# Fitting a nanobody to the mixed surface of archaemetzincin

This site on archaemetzincin from Pyrobaculum aerophilum poses a problem of mixed chemistry. Aromatic and aliphatic side chains share the surface with histidines and with acidic and basic helical residues. A binder has to cover the greasy parts without stripping water from polar groups and leaving them unpaired.

The binder here is a 116-residue nanobody. All structures and binding outcomes below come from computation rather than experiment.

Target sequence: MRPRITVVAPSRIKPLEIPEFTTIWQFKDIDISHFLDLARGQCRADKVVEALSNGVKSPTVYVLDCDGYYPGLNFVFGLAVPVLKTAVVFTARLVGPRFEERLVKEITHEAGHLYGLAHCANPSCVMYFSNSLLDTDRKSPYFCPKCRENLARIL

Starting nanobody: QLQLVESGGGLVQAGGSMRLSCAASGTISGYVVGWHRQAPGKQRELVAKIVFTTTFYDDSVKGRFTISRDNTKNTVYLQMNSLKVEDTAVYYCAAQPLAFPELLYWGQGTQVTVSS

Structure prediction before any mutation:
Amino acid sequence: MRPRITVVAPSRIKPLEIPEFTTIWQFKDIDISHFLDLARGQCRADKVVEALSNGVKSPTVYVLDCDGYYPGLNFVFGLAVPVLKTAVVFTARLVGPRFEERLVKEITHEAGHLYGLAHCANPSCVMYFSNSLLDTDRKSPYFCPKCRENLARIL
Amino acid sequence: QLQLVESGGGLVQAGGSMRLSCAASGTISGYVVGWHRQAPGKQRELVAKIVFTTTFYDDSVKGRFTISRDNTKNTVYLQMNSLKVEDTAVYYCAAQPLAFPELLYWGQGTQVTVSS
Repeated sequence: MRPRITVVAPSRIKPLEIPEFTTIWQFKDIDISHFLDLARGQCRADKVVEALSNGVKSPTVYVLDCDGYYPGLNFVFGLAVPVLKTAVVFTARLVGPRFEERLVKEITHEAGHLYGLAHCANPSCVMYFSNSLLDTDRKSPYFCPKCRENLARIL
Repeated sequence: QLQLVESGGGLVQAGGSMRLSCAASGTISGYVVGWHRQAPGKQRELVAKIVFTTTFYDDSVKGRFTISRDNTKNTVYLQMNSLKVEDTAVYYCAAQPLAFPELLYWGQGTQVTVSS
């Protein structure tokens, strides 16, 4: 049986199939203005997760319509804090005809972190750290064999 | 690479108190930080960790130990009260960056010895 996650997304996003997880979809239009670094025009990913983790009791991925960053990186597609069971995925750089494919991959990536997976060196694995949208488009929406073995040991 | 230096260890009688400090070479606000310990002949085990304002403790130390941090000083603390002989170990500070969970930085450790 696939591990479970909750995805909390803006109301404009329809439920998507996440092949690696049993997914519970919830819809909430979260006001991002509290998270904006106005000089950058971006949301600070760690502050987002800190704020949204309150009351979270099971692995949850928030999808936000913001461009995210983390200090030391010009942008991130998401951030997971496994001890708080909370992750975020930012949609601003995923837009275009492949949006749904990209969103599935980034949700799967952050959910993998919530279940204890590290980044993977295999560029075809969903756990590969994407430095660009091209990296996301090249990787599959699935765990590679090594990451799947690691996940099996954790579950 | 983040560097961590522990201090405050030493000899203390059972029932006593001790405060450990861990000085970091850089900003720790984007890290999960914590304390582990390794008793003679045992594996290293988690004692406490903190992310943002949320704390986690091993059951053996709950109610006796308190983890805290001061982000302006880049320092993590472990207040240890009601010490027991079985708390005798080398205590290690650890830090894990939020964005790169595969990375884990360790200090060199500080000895805590609790005498009966």

Numbering runs sequentially along each chain and follows no antibody scheme. Initially, the binder's CDR2 gathers around target V83 and L84, with binder F52 also reaching target D46 and E50. CDR3 spreads across target Y70, L73, V81, H113, H119 and F129, and CDR1 makes a backbone hydrogen bond to Y70. In each round, a script applies edits to the parent, meaning the best design so far.

## CDR3 at the aromatic loops, CDR2 at the helical residues

Round 1 makes A99V and E102T in CDR3, and predicted affinity decreases sharply. In the parent, A99 rests on target Y70 and E102 hydrogen bonds to target H119. Threonine may be too short to keep that bond, but the variant has no reliable modelled placement, so the cause stays open.

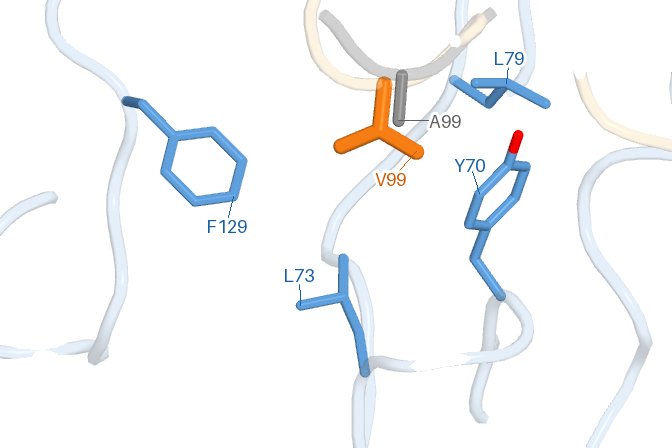
A99V near target Y70, L73, L79 and F129, with the old side chain gray, the new one orange and target residues blue. In every panel, a dashed line is a polar contact in that particular model; the text follows the consensus of the predictions, so the two can differ.

Round 2 pairs L98I with F100V, which is predicted to impair binding severely. Binder L98 normally lies against target Y70 and V81, and binder F100 against target L73 and F129. Both replacements branch at the beta carbon, which could strain CDR3, though no trustworthy pose is available to check this. The starting design remains the parent.

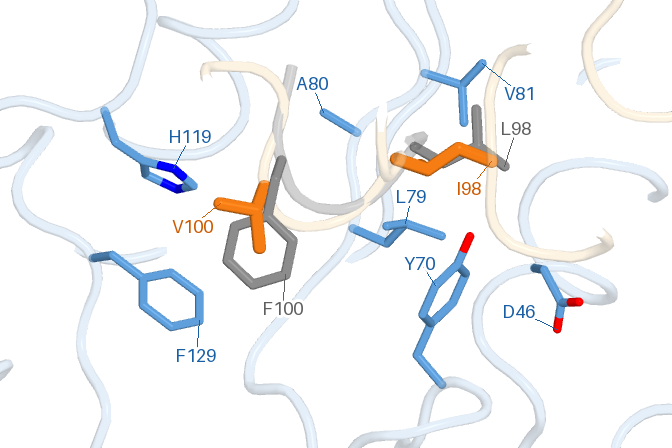
L98I and F100V among target residues including Y70, V81, H119 and F129.

Round 3 combines T53S and T54I in CDR2 with A99L in CDR3, and is expected to enhance affinity greatly. L99 keeps alanine's contact with target Y70 and extends to L73. I54 meets target L84 as threonine does, but with a wholly nonpolar side chain, while binder S53 just grazes target E50. Binder V32 also gains target V83, and binder E102 gains target A118. More buried hydrophobic surface is a plausible reason, although no edit can be credited alone. All three carry forward.

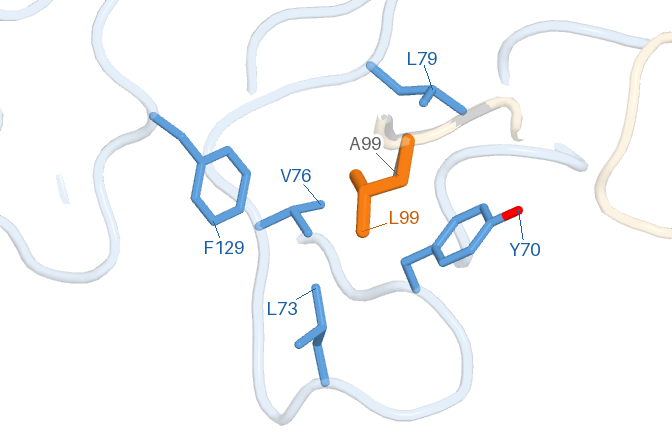
A99L beside target Y70, L73, V76, L79 and F129.

Round 4 makes F52T in CDR2, and predicted affinity decreases steeply. The phenyl ring spans target D46, E50 and L84. Threonine keeps the acids and hydrogen bonds to E50, but leaves L84. Further hydrogen bonds appear, from binder S29 to target R44 and from binder S53 to E50, yet they apparently cannot make up for losing a large side chain. A gain in hydrogen bonds is no guarantee of a better design.

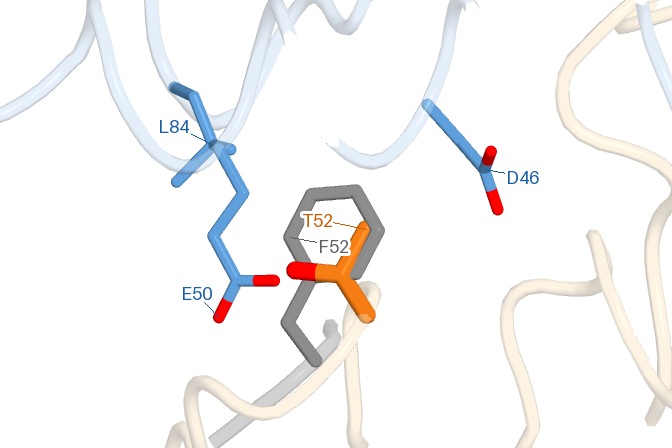
F52T with target D46, E50 and L84.

## Around target H119 and the V83/L84 patch

Round 5, I54V with F100R, is expected to reduce affinity. Valine still meets target L84. The bigger change is in CDR3, where the parent's F100 now lies against target H119 and F129, whereas arginine only brushes H119. Binder E102 also loses its hydrogen bond to that histidine. This points toward position 100 without clearing I54V.

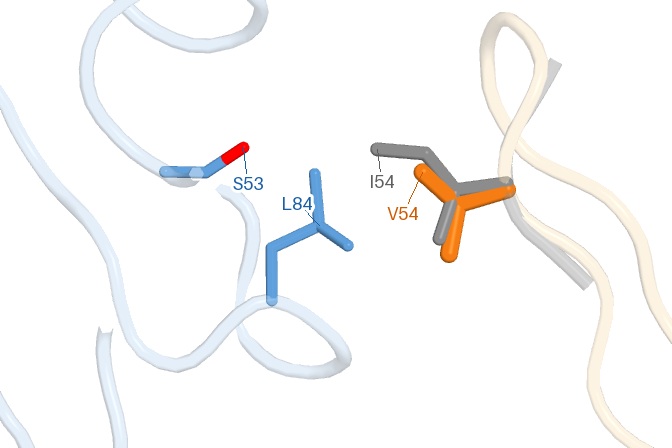
I54V next to the target's S53 and L84.

Round 6 makes P97D, F100R and L104D in CDR3, and predicted affinity is essentially unchanged. Positions 97 and 104 have no lasting target contact before or after. This time R100 stays against target F129, though it leaves H119, and binder E102 keeps its hydrogen bond. Arginine therefore seems tolerable in some settings, perhaps when it can still lie against the target. The parent is retained.

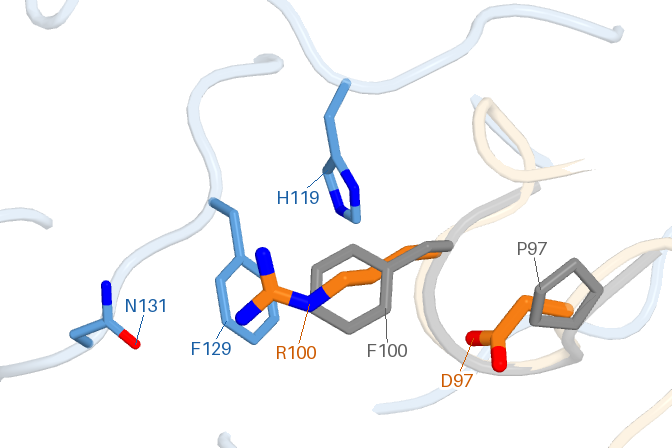
F100R and P97D with target H119, F129 and N131.

Round 7 introduces V51Y in CDR2 and P101Q in CDR3, and is predicted to impair binding heavily. The parent's V51 sits against target V83 and L84, and its P101 against target H113. Tyrosine might crowd the first spot, and removing proline might loosen the loop. With no dependable pose for the variant, both ideas remain guesses.

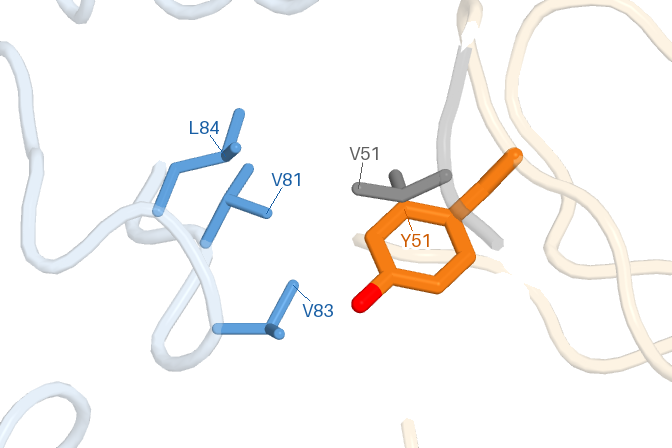
V51Y beside target V81, V83 and L84.

Round 8 tests F100Q alone, and predicted affinity decreases. Glutamine gives up target F129 and hardly reaches H119, while the binder's V32 and E102 slip off target V83 and A118, respectively. This isolated edit suggests that a broad aromatic face suits these target rings better than a flexible amide does.

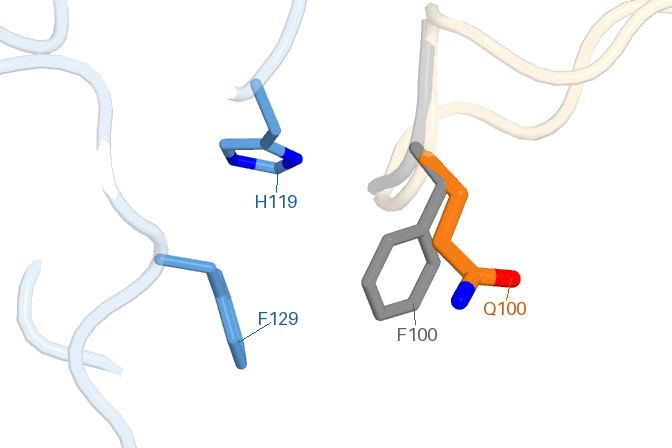
F100Q with target H119 and F129.

Round 9 brings K49F in CDR2 and E102L in CDR3, and is predicted to improve binding slightly. F49 covers target V83 and L84, where lysine touches only V83, although binder V51 and F56 surrender contacts on that patch. L102 trades the hydrogen bond to target H119 for packing along H113, G116, L117 and A118. Binder S53 now hydrogen bonds to target E50 through both backbone and side chain. Gains and losses may nearly cancel, and both edits enter the parent.

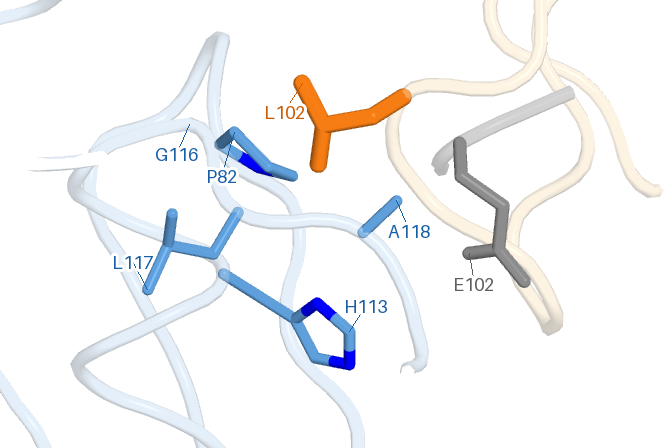
E102L near target P82, H113, G116, L117 and A118, with the old binder overlaid on the new pose.

## Target Y70 and the stretch from V81 to L84

Round 10 applies S53T and L99T, which are expected to reduce affinity. Binder T53 preserves serine's hydrogen bonds to target E50. In CDR3, T99 holds target Y70 but no longer reaches L73, and binder L102 comes off target H113. The shorter, more polar residue at 99 is the likelier cause, consistent with round 3, though positions 53 and 99 change together both times.

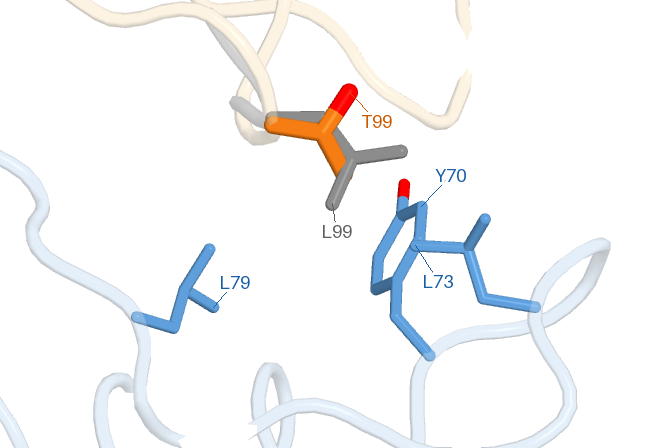
L99T with target Y70, L73 and L79.

In round 11, with V32R, Q96M and F100L, predicted affinity decreases dramatically. In the parent, V32 in CDR1 touches target V83, while Q96 and F100 in CDR3 skim target P82 and meet target H119, respectively. A long, charged arginine could be awkward beside V83, but the variant cannot be placed with confidence, so contacts do not settle the matter.

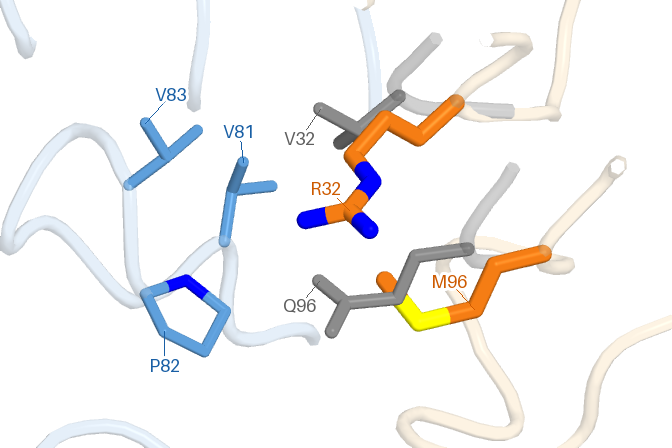
V32R and Q96M near target V81, P82 and V83.

Round 12 couples V32L to F100R and is predicted to impair binding strongly. Leucine retains the contact with target V83, while arginine keeps only a faint touch on target H119. Elsewhere, binder L98 loses target V81 and binder L102 loses target H113. The pair seems to unsettle the way CDR3 sits, a reminder to look beyond the edited residues.

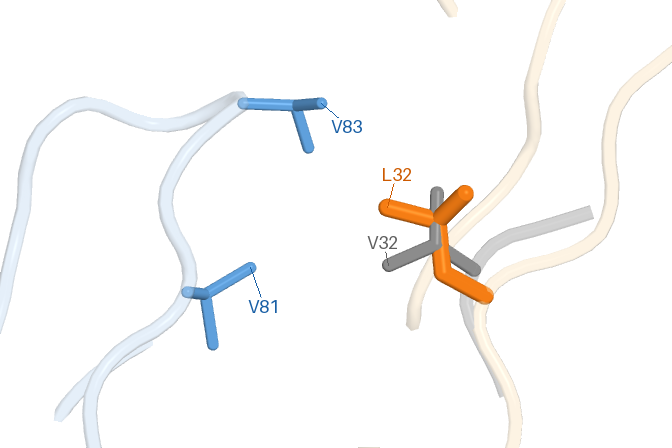
V32L beside target V81 and V83.

Round 13 is the single CDR3 edit L98F, and it is expected to reduce affinity. The ring keeps leucine's partners, target Y70 and V81, and adds D46 and L79. However, binder S53 loses its hydrogen bonds to target E50. The extra bulk may nudge CDR2 out of position, so that wider contact in one place costs a good fit in another.

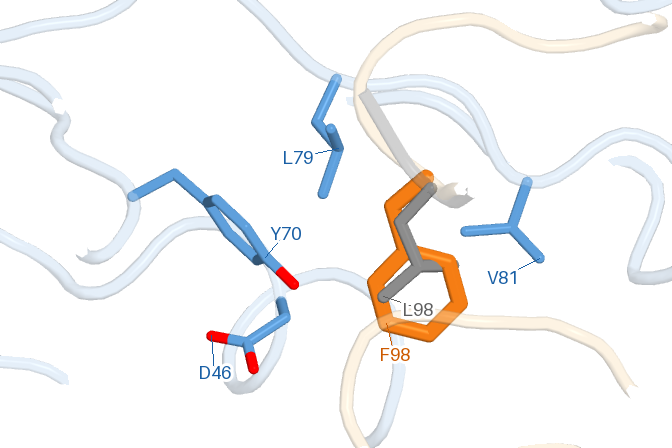
L98F among target D46, Y70, L79 and V81.

## CDR2 at target D46 and E50, and the flanking loops

Round 14 makes S53N and I54N in CDR2, and predicted affinity decreases. Binder N53 scarcely touches target E50, to which serine hydrogen bonds. N54 still meets target L84, but sets a polar amide against a hydrocarbon. Either mismatch could account for the result.

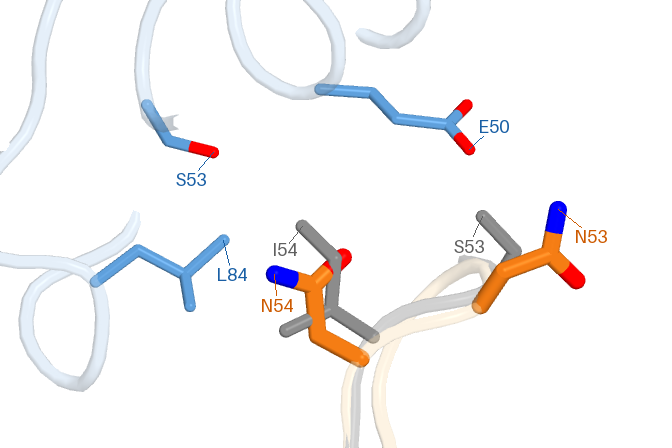
Binder edits I54N and S53N with the target's E50, S53 and L84.

Round 15 joins V32L with F52M and is expected to reduce affinity greatly. L32 again stays on target V83. Methionine keeps target D46 and E50 but drops the ring's contacts with V81 and L84, and it brings no charge to pair with the acids. Because V32L also appears in round 12, blame cannot go to F52M alone. The parent is still the round 9 design.

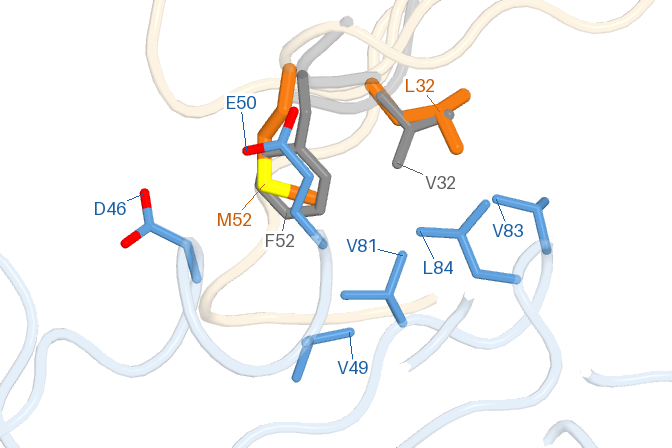
F52M and V32L with target D46, V49, E50, V81, V83 and L84.

Round 16 makes G30L in CDR1 and L102E in CDR3, and predicted affinity increases slightly. Glycine at this stage only grazes target Y70, whereas leucine supplies a side chain that rests on target P71. Restoring E102 gives up target H113, G116 and L117, keeps A118 and recovers the hydrogen bond to H119. Either the new nonpolar contact or the recovered bond could be responsible, and both edits are kept.

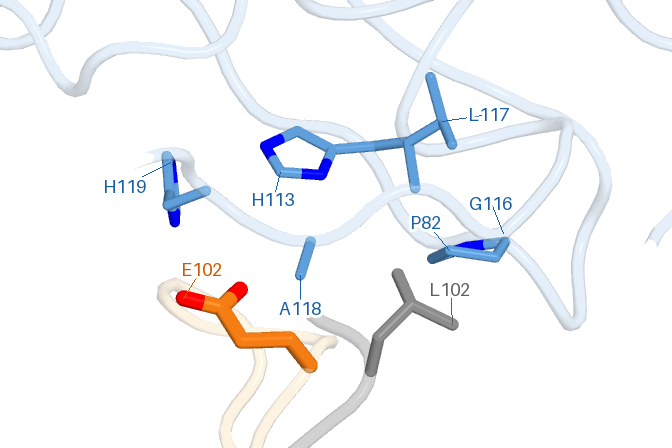
L102E near target residues including H113, L117, A118 and H119.

Round 17 makes F52R in CDR2, which is predicted to improve binding slightly. Phenylalanine lies against target D46, V49, E50 and L84. Arginine leaves V49 and L84 but forms salt bridges with both acids and runs alongside target K47. Binder L30 also gains target D46 and Y70, and binder I54 gains target E50. Charge pairing plausibly repays the lost hydrophobic contact, while the nearby positive charges of target R44 and K47 may limit the benefit. The edit is kept.

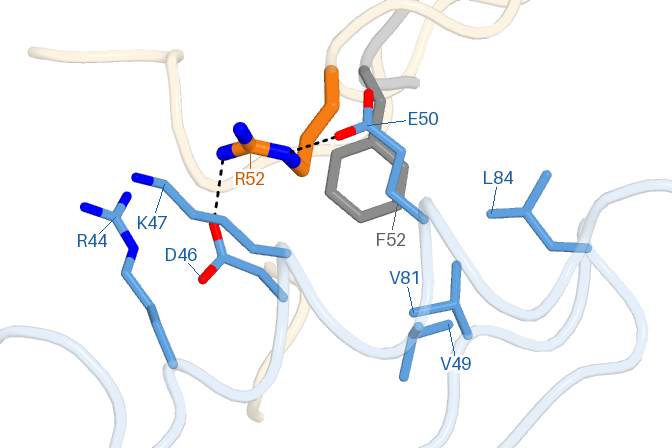
F52R among target residues including R44, D46, K47, E50 and L84.

## The whole interface

The best design is the product of round 17, carrying G30L, K49F, F52R, T53S, T54I and A99L. Its predicted affinity is far above that of the start, and its interface is modelled with confidence.

Final nanobody: QLQLVESGGGLVQAGGSMRLSCAASGTISLYVVGWHRQAPGKQRELVAFIVRSITFYDDSVKGRFTISRDNTKNTVYLQMNSLKVEDTAVYYCAAQPLLFPELLYWGQGTQVTVSS

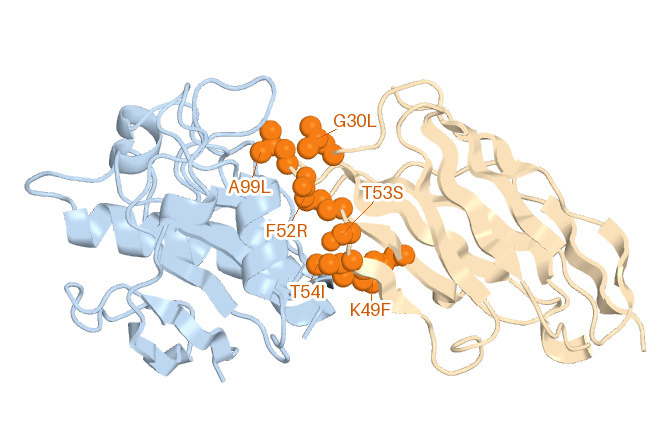
The final complex, with the target pale blue, the binder pale orange and side chains that differ from the start as orange spheres.

The predictions favor a hydrophobic run in CDR3: L98 on target Y70 and V81, L99 on target Y70 and F129, F100 on target H119 and F129, and P101 on target P82 and H113. Next to it, binder E102 hydrogen bonds to H119, although leucine also appears workable there.

In CDR2, they favor nonpolar side chains at binder positions 49, 51 and 54 over target V83 and L84, and a small hydroxyl residue at 53 facing target E50. Binder position 52 does best with phenylalanine or, slightly better, an arginine that pairs with target D46 and E50. In CDR1, the preferred design sets L30 against target Y70 and P71 and keeps a compact V32 beside target V83.

The clearest things to avoid, each shown by a lone edit, are shrinking binder position 52 to threonine, enlarging 98 to phenylalanine and replacing the ring at 100 with glutamine. With less certainty, because the edits come in groups, the predictions also disfavor extra bulk at 32 or 51, asparagines at 53 and 54, and beta-branched residues at 98 through 100.